Target sequence, flavin reductase from Actinomycetes: MNRKISDAPARRPDLRSVMRLFPTGVAVLLAGHESTAIATTVNSLTSISLDPPTILVSLHETSRAVRIIDATGEFRLSFLSGDQEDQARLFASSDKPTGERLAPYLTATPVGFRILDGAIAGVACEVVSVRQESDHHVYLGRVTATHLGDTAHSALLFHHGRMTPA

Starting sequence of the 82-residue minibinder: SKRKEFLAKVRSVVDKNGDGIFSDHDYNLIRFLLLMYREGVEEEELIAFANKVFDMSDEEMHKKMKELMEKHGIDPVELYFQ

The site on the target has a polar stretch from His60 to Arg67, a loop from Ala92 to Asp95, and a more hydrophobic patch around Val26, Thr41, Phe158 and Met163. Target Arg16, Arg20 and Arg89 add positive charge. The binder meets this surface mainly through helices 2, 4 and 5. All structures and effects described here are computed predictions, with no experimental test behind them. Each trial is compared with the working design, the best variant up to that point.

Trial 1 changes Arg31 to His in helix 2, for a large predicted gain. The arginine lies against target Thr62 and Ser63 and hydrogen-bonds to Thr62. Histidine keeps these interactions, reaches target His60, and adds hydrogen bonds to the backbone of Thr62 and Ser63, so a compact polar ring seems to suit this loop. Binder Arg3 also picks up contact with target Asp135. His31 enters the working design.

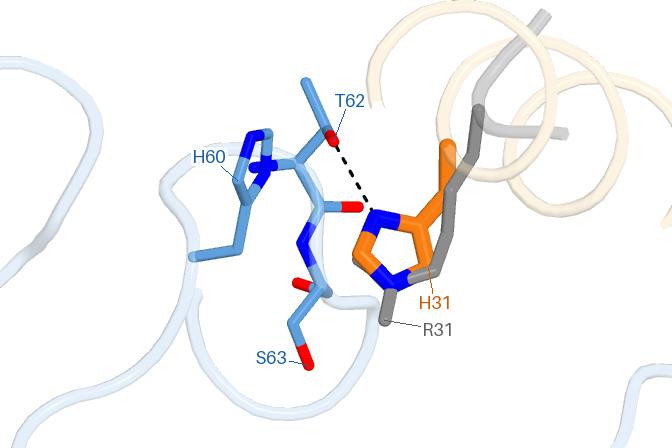
Arg31 to His beside target His60, Thr62 and Ser63, with the old side chain in gray, the new one in orange and target residues in blue. In every panel, a dashed line is a polar contact in that particular model; the text follows the consensus of the predictions, so the two can differ.

In trial 2, His31 to Tyr gives a large predicted loss. Tyrosine touches the same target residues but makes none of the hydrogen bonds, suggesting that ring packing alone is insufficient. Binder Arg3 also loses target Asp135, and binder Asn28 loses its hydrogen bond to the backbone of target Ser94. His31 stays.

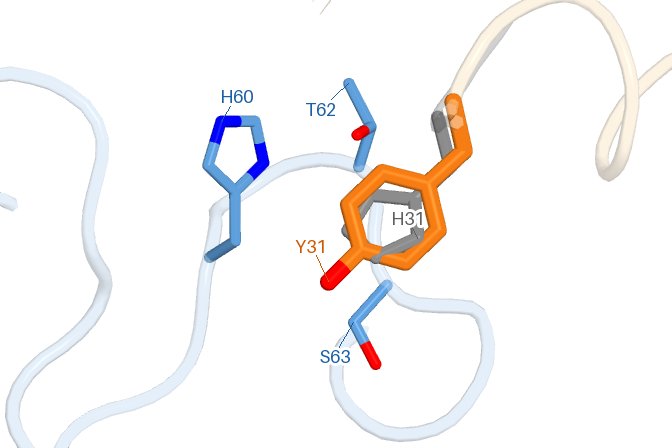
His31 to Tyr, with target His60, Thr62 and Ser63.

Trial 3 combines Leu34 to Glu and Arg38 to Asp in helix 2, and the predicted loss is large. Beforehand, Leu34 rests on target His60 and Arg38 sits near the similarly charged target Arg16. Reversing that charge might be expected to help, but the variant cannot be placed reliably, so contacts cannot explain the result or apportion it. Neither mutation is kept.

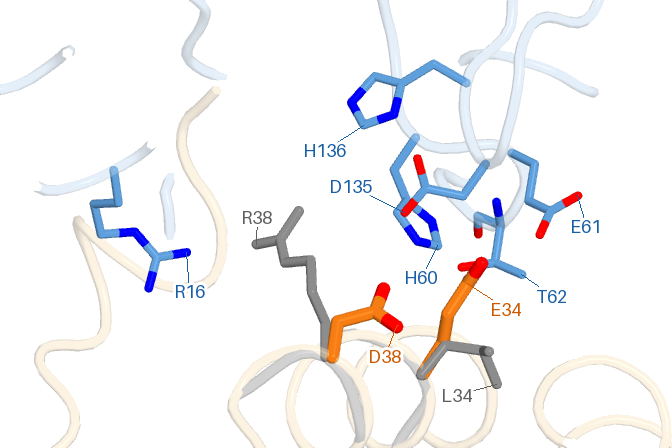
Leu34 to Glu and Arg38 to Asp, overlaid on the working design's pose near target Arg16, His60 and Thr62.

Trial 4, Val77 to Gln with Glu78 to Tyr in helix 5, also brings a large predicted loss. Val77 lies against target Arg89 and Met163, while Glu78 forms a salt bridge with target Arg20 and touches Phe158. The variant's binding mode is uncertain, though removing either the nonpolar side chain or the charge could be costly. Both mutations are dropped.

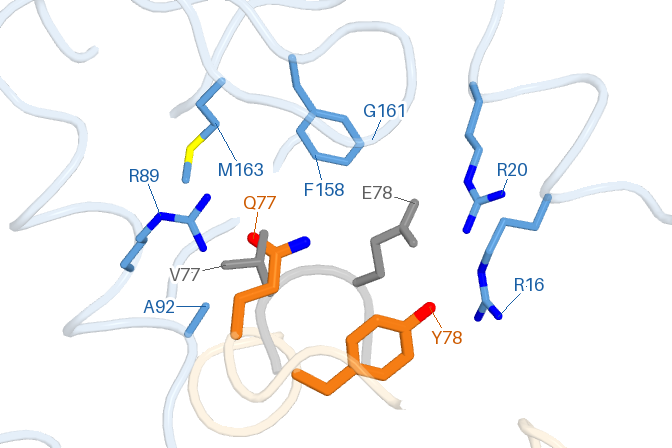
Val77 to Gln and Glu78 to Tyr, overlaid on the working design's pose near target Arg20, Arg89, Phe158 and Met163.

Ile30 to Ala, in helix 2, produces a predicted loss in trial 5. Isoleucine only grazes target Thr62, and alanine has no consistent contact. So small a difference explains little; the larger side chain may instead support the binder's own fold. Ile30 remains.

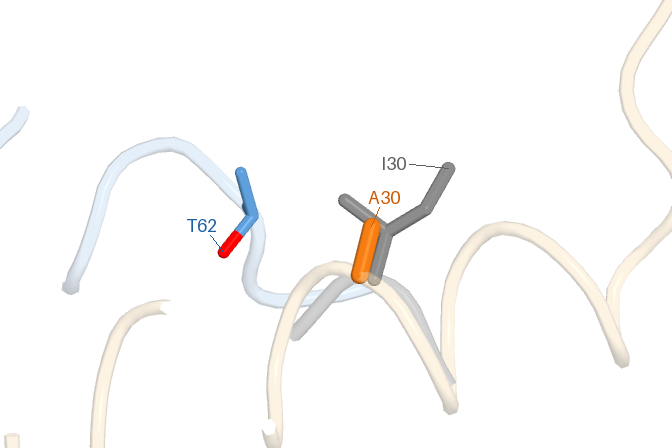
Ile30 to Ala, with target Thr62.

Trial 6 takes Phe81 to Trp in helix 5, at a predicted loss. Phenylalanine sits against target Thr41, Asn43 and Phe158. Tryptophan adds target Val26 and Met163 and a hydrogen bond to Asn43, so the contacts do not account for the loss. The bulkier ring may fit with strain, and it is not adopted.

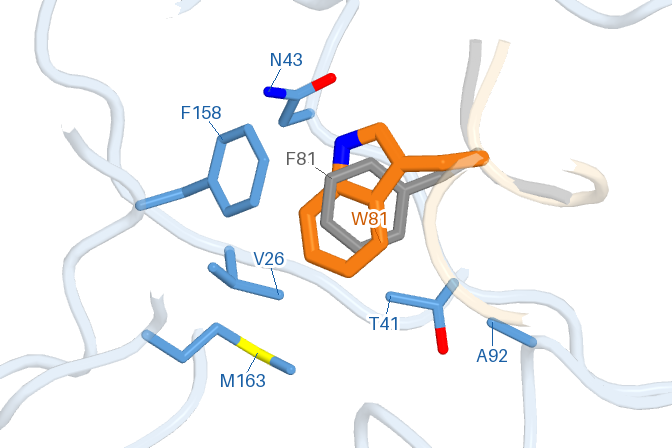
Phe81 to Trp, with target Val26, Thr41, Asn43, Phe158 and Met163.

Trial 7 pairs Leu7 to Tyr in helix 1 with Val77 to Asp, resulting in a large predicted loss. Leu7 scarcely reaches target Thr62, whereas Val77 packs against target Arg89 and Met163. No dependable pose emerges, and the pair is discarded. Together with trial 4, this suggests that position 77 prefers a nonpolar residue, although neither trial isolates it.

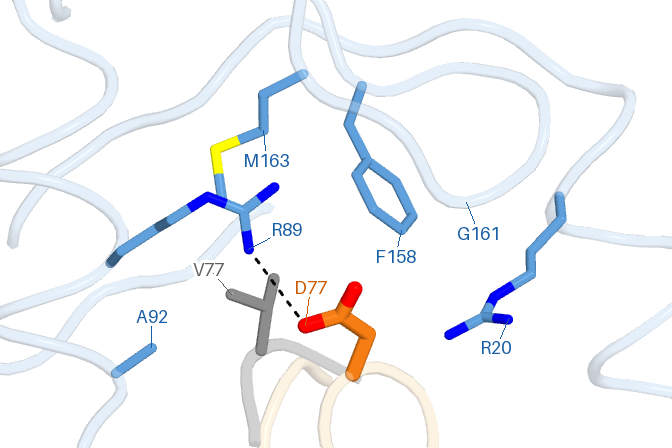
Val77 to Asp, with target Arg20, Arg89, Phe158 and Met163.

With Tyr80 to Arg in helix 5, trial 8 shows a large predicted loss. Tyrosine spreads across target Ala92, Ser93 and Ser94, while arginine keeps only Ala92, hydrogen-bonding to its backbone. New hydrogen bonds from the binder backbone at Glu78 and Phe81 to target Arg16 apparently cannot replace the ring's coverage of the loop. Tyr80 is retained.

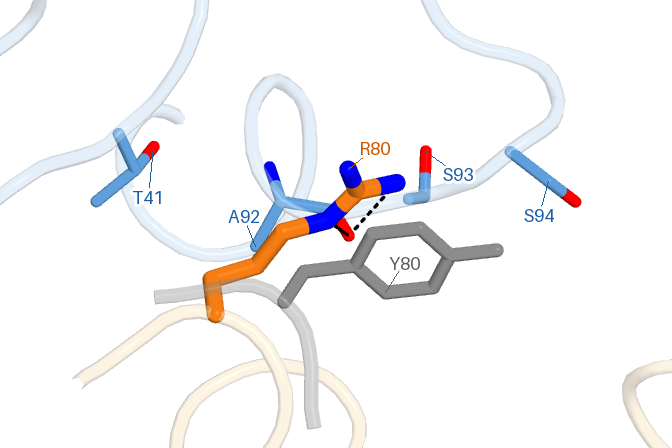
Tyr80 to Arg, with target Ala92, Ser93 and Ser94.

In trial 9, His62 to Asn in helix 4 leaves the prediction essentially unchanged. Asparagine preserves the contacts with target Ser94 and Asp95 and a hydrogen bond to Ser94. It lacks the bond to that serine's backbone, which therefore appears dispensable. The working design keeps His62.

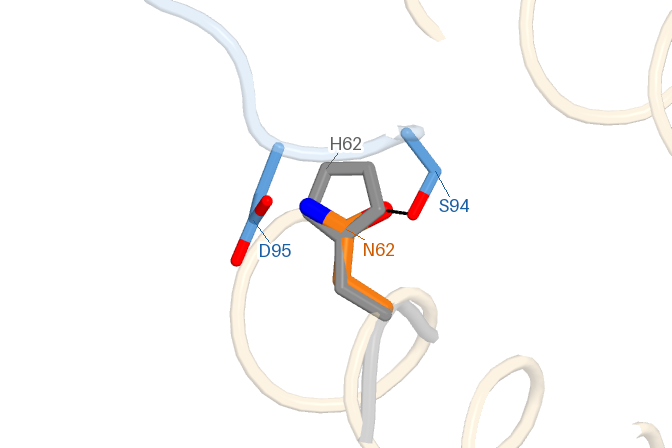
His62 to Asn, with target Ser94 and Asp95.

Trial 10 changes Glu39 to Gln in helix 2, and a large predicted loss follows. The salt bridge with target Arg16 dwindles to a marginal contact. Binder Arg38 is no longer close to that arginine and binder Phe81 gains target Ala92, but neither offsets the loss. Since glutamine is almost the same size as glutamate, the charge is probably what matters. Glu39 stays.

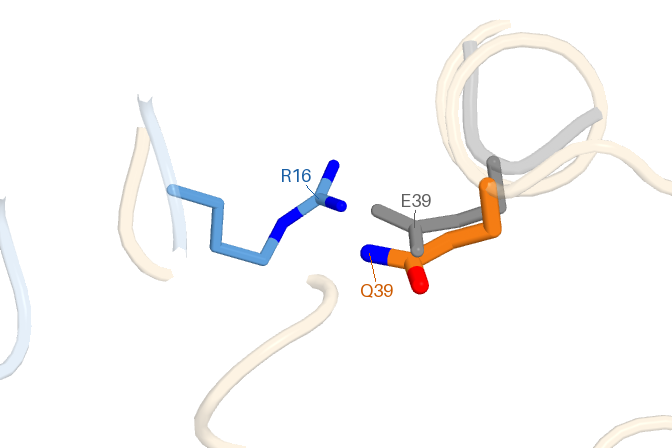
Glu39 to Gln, with target Arg16.

Tyr27 to Glu, in helix 2, yields a predicted gain in trial 11. Tyrosine leans on target Arg64 and Arg67. Glutamate still touches Arg64 and forms a salt bridge with Arg67, plausibly a better match for this basic surface. Glu27 is carried forward.

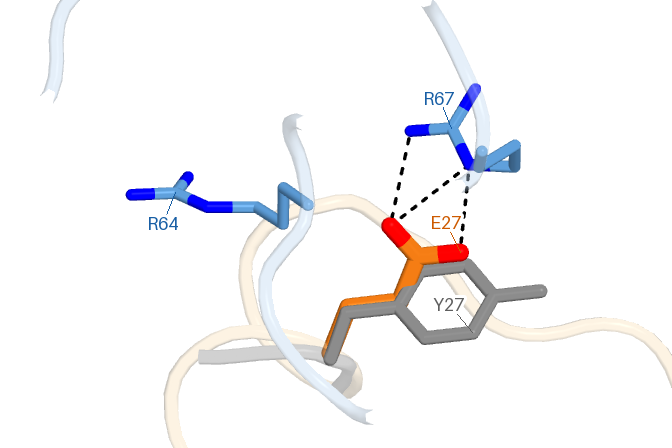
Tyr27 to Glu, with target Arg64 and Arg67.

Trial 12 shortens Leu34 to Ala, for a predicted gain. In the current working design, leucine only brushes target His60 and Thr62, whereas alanine settles against Thr62. The smaller side chain may let helix 2 sit more snugly, and Ala34 is adopted.

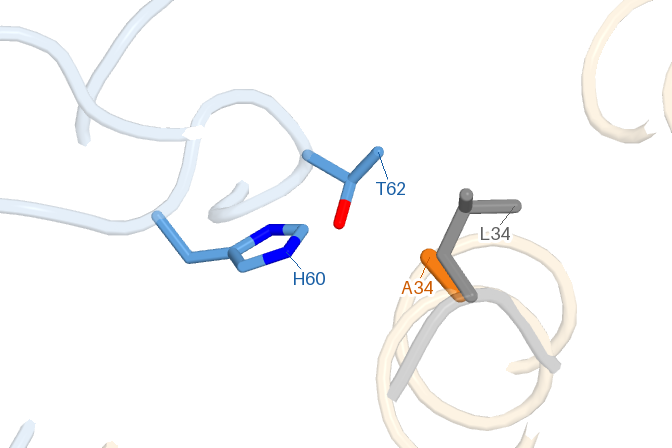
Leu34 to Ala, with target His60 and Thr62.

In trial 13, Met65 to Ile in helix 4 and Phe81 to Met together give a predicted gain. Isoleucine turns a glancing contact with target Ser94 into steady packing. Met81 keeps target Thr41, Asn43 and Phe158, and exchanges Val26 and Ala92 for Val42. Firmer loop contact or a more adaptable side chain in the patch could be responsible, but the two cannot be separated. Both join the working design.

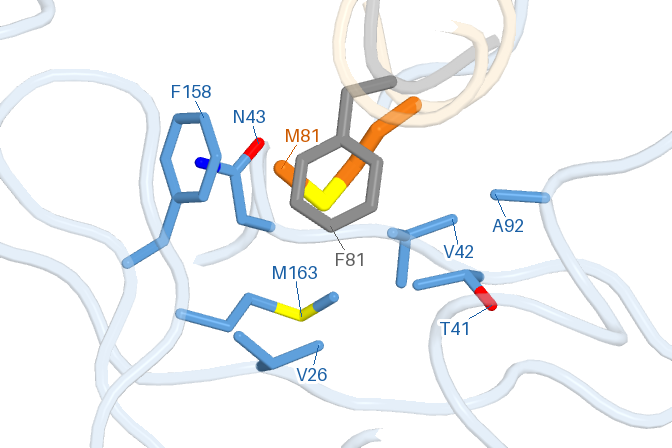
Phe81 to Met, with target Val26, Thr41, Val42, Asn43 and Phe158.

Trial 14, Asn28 to Thr in helix 2, is predicted to be about neutral. Asparagine touches target Arg64 and hydrogen-bonds to the backbone of target Ser94; threonine simply rests on Ser94. Binder His62 also loses its bond to that backbone, while binder Arg3 gains one to the backbone of target Ser134, perhaps compensating. Asn28 remains.

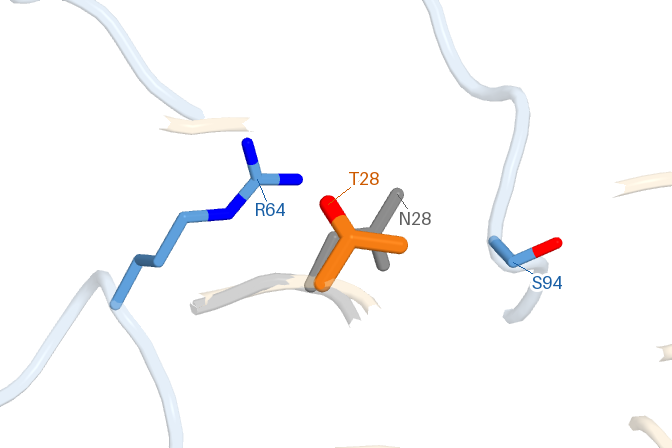
Asn28 to Thr, with target Arg64 and Ser94.

Trial 15 changes Asp24 to Trp in helix 2, with no appreciable predicted gain or loss. Aspartate hardly reaches target Arg64, whereas tryptophan lies against target Ile38, Arg64 and Ile68, and binder Leu7 settles on target Thr62. The contacts do not reveal why the added packing brings no benefit. Asp24 is kept.

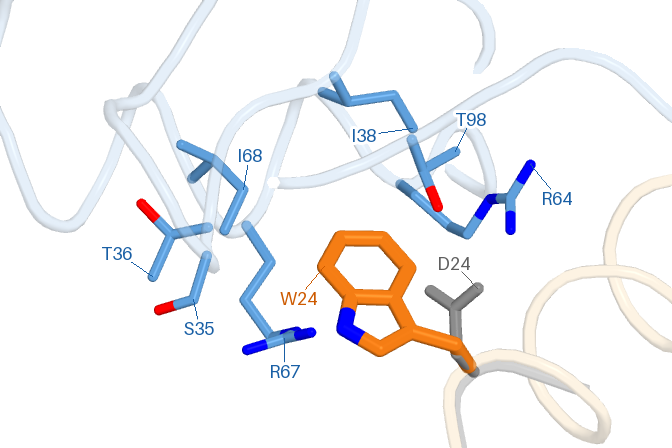
Asp24 to Trp, with target Ile38, Arg64 and Ile68.

The best design overall is that of trial 13, carrying Tyr27 to Glu, Arg31 to His, Leu34 to Ala, Met65 to Ile and Phe81 to Met. It shows a large predicted gain over the start, and its interface is modelled with confidence.

Final sequence: SKRKEFLAKVRSVVDKNGDGIFSDHDENLIHFLALMYREGVEEEELIAFANKVFDMSDEEMHKKIKELMEKHGIDPVELYMQ

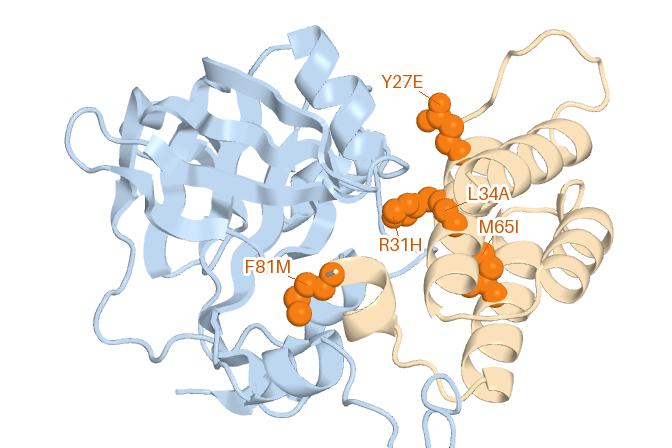
The final complex, with the target in pale blue, the binder in pale orange and the side chains that differ from the start as orange spheres.

Against this target, the predictions favor acidic side chains placed opposite its arginines: binder Glu39 at Arg16, Glu27 at Arg67 and probably Glu78 at Arg20. Facing target His60 to Ser63, they favor a hydrogen-bonding histidine at binder position 31 and a small residue at 34, with Ile30 preserved. Along target Ala92 to Ser94 they favor the ring of binder Tyr80. Moderately sized nonpolar residues appear to suit binder positions 65, 77 and 81, although that evidence comes mostly from paired mutations, and positions 24, 28 and 62 tolerate the alternatives tried. The predictions argue against neutralizing Glu39, against tyrosine at 31, arginine at 80 or tryptophan at 81, and, less certainly, against polar residues at 77 or a pair of acids at 34 and 38.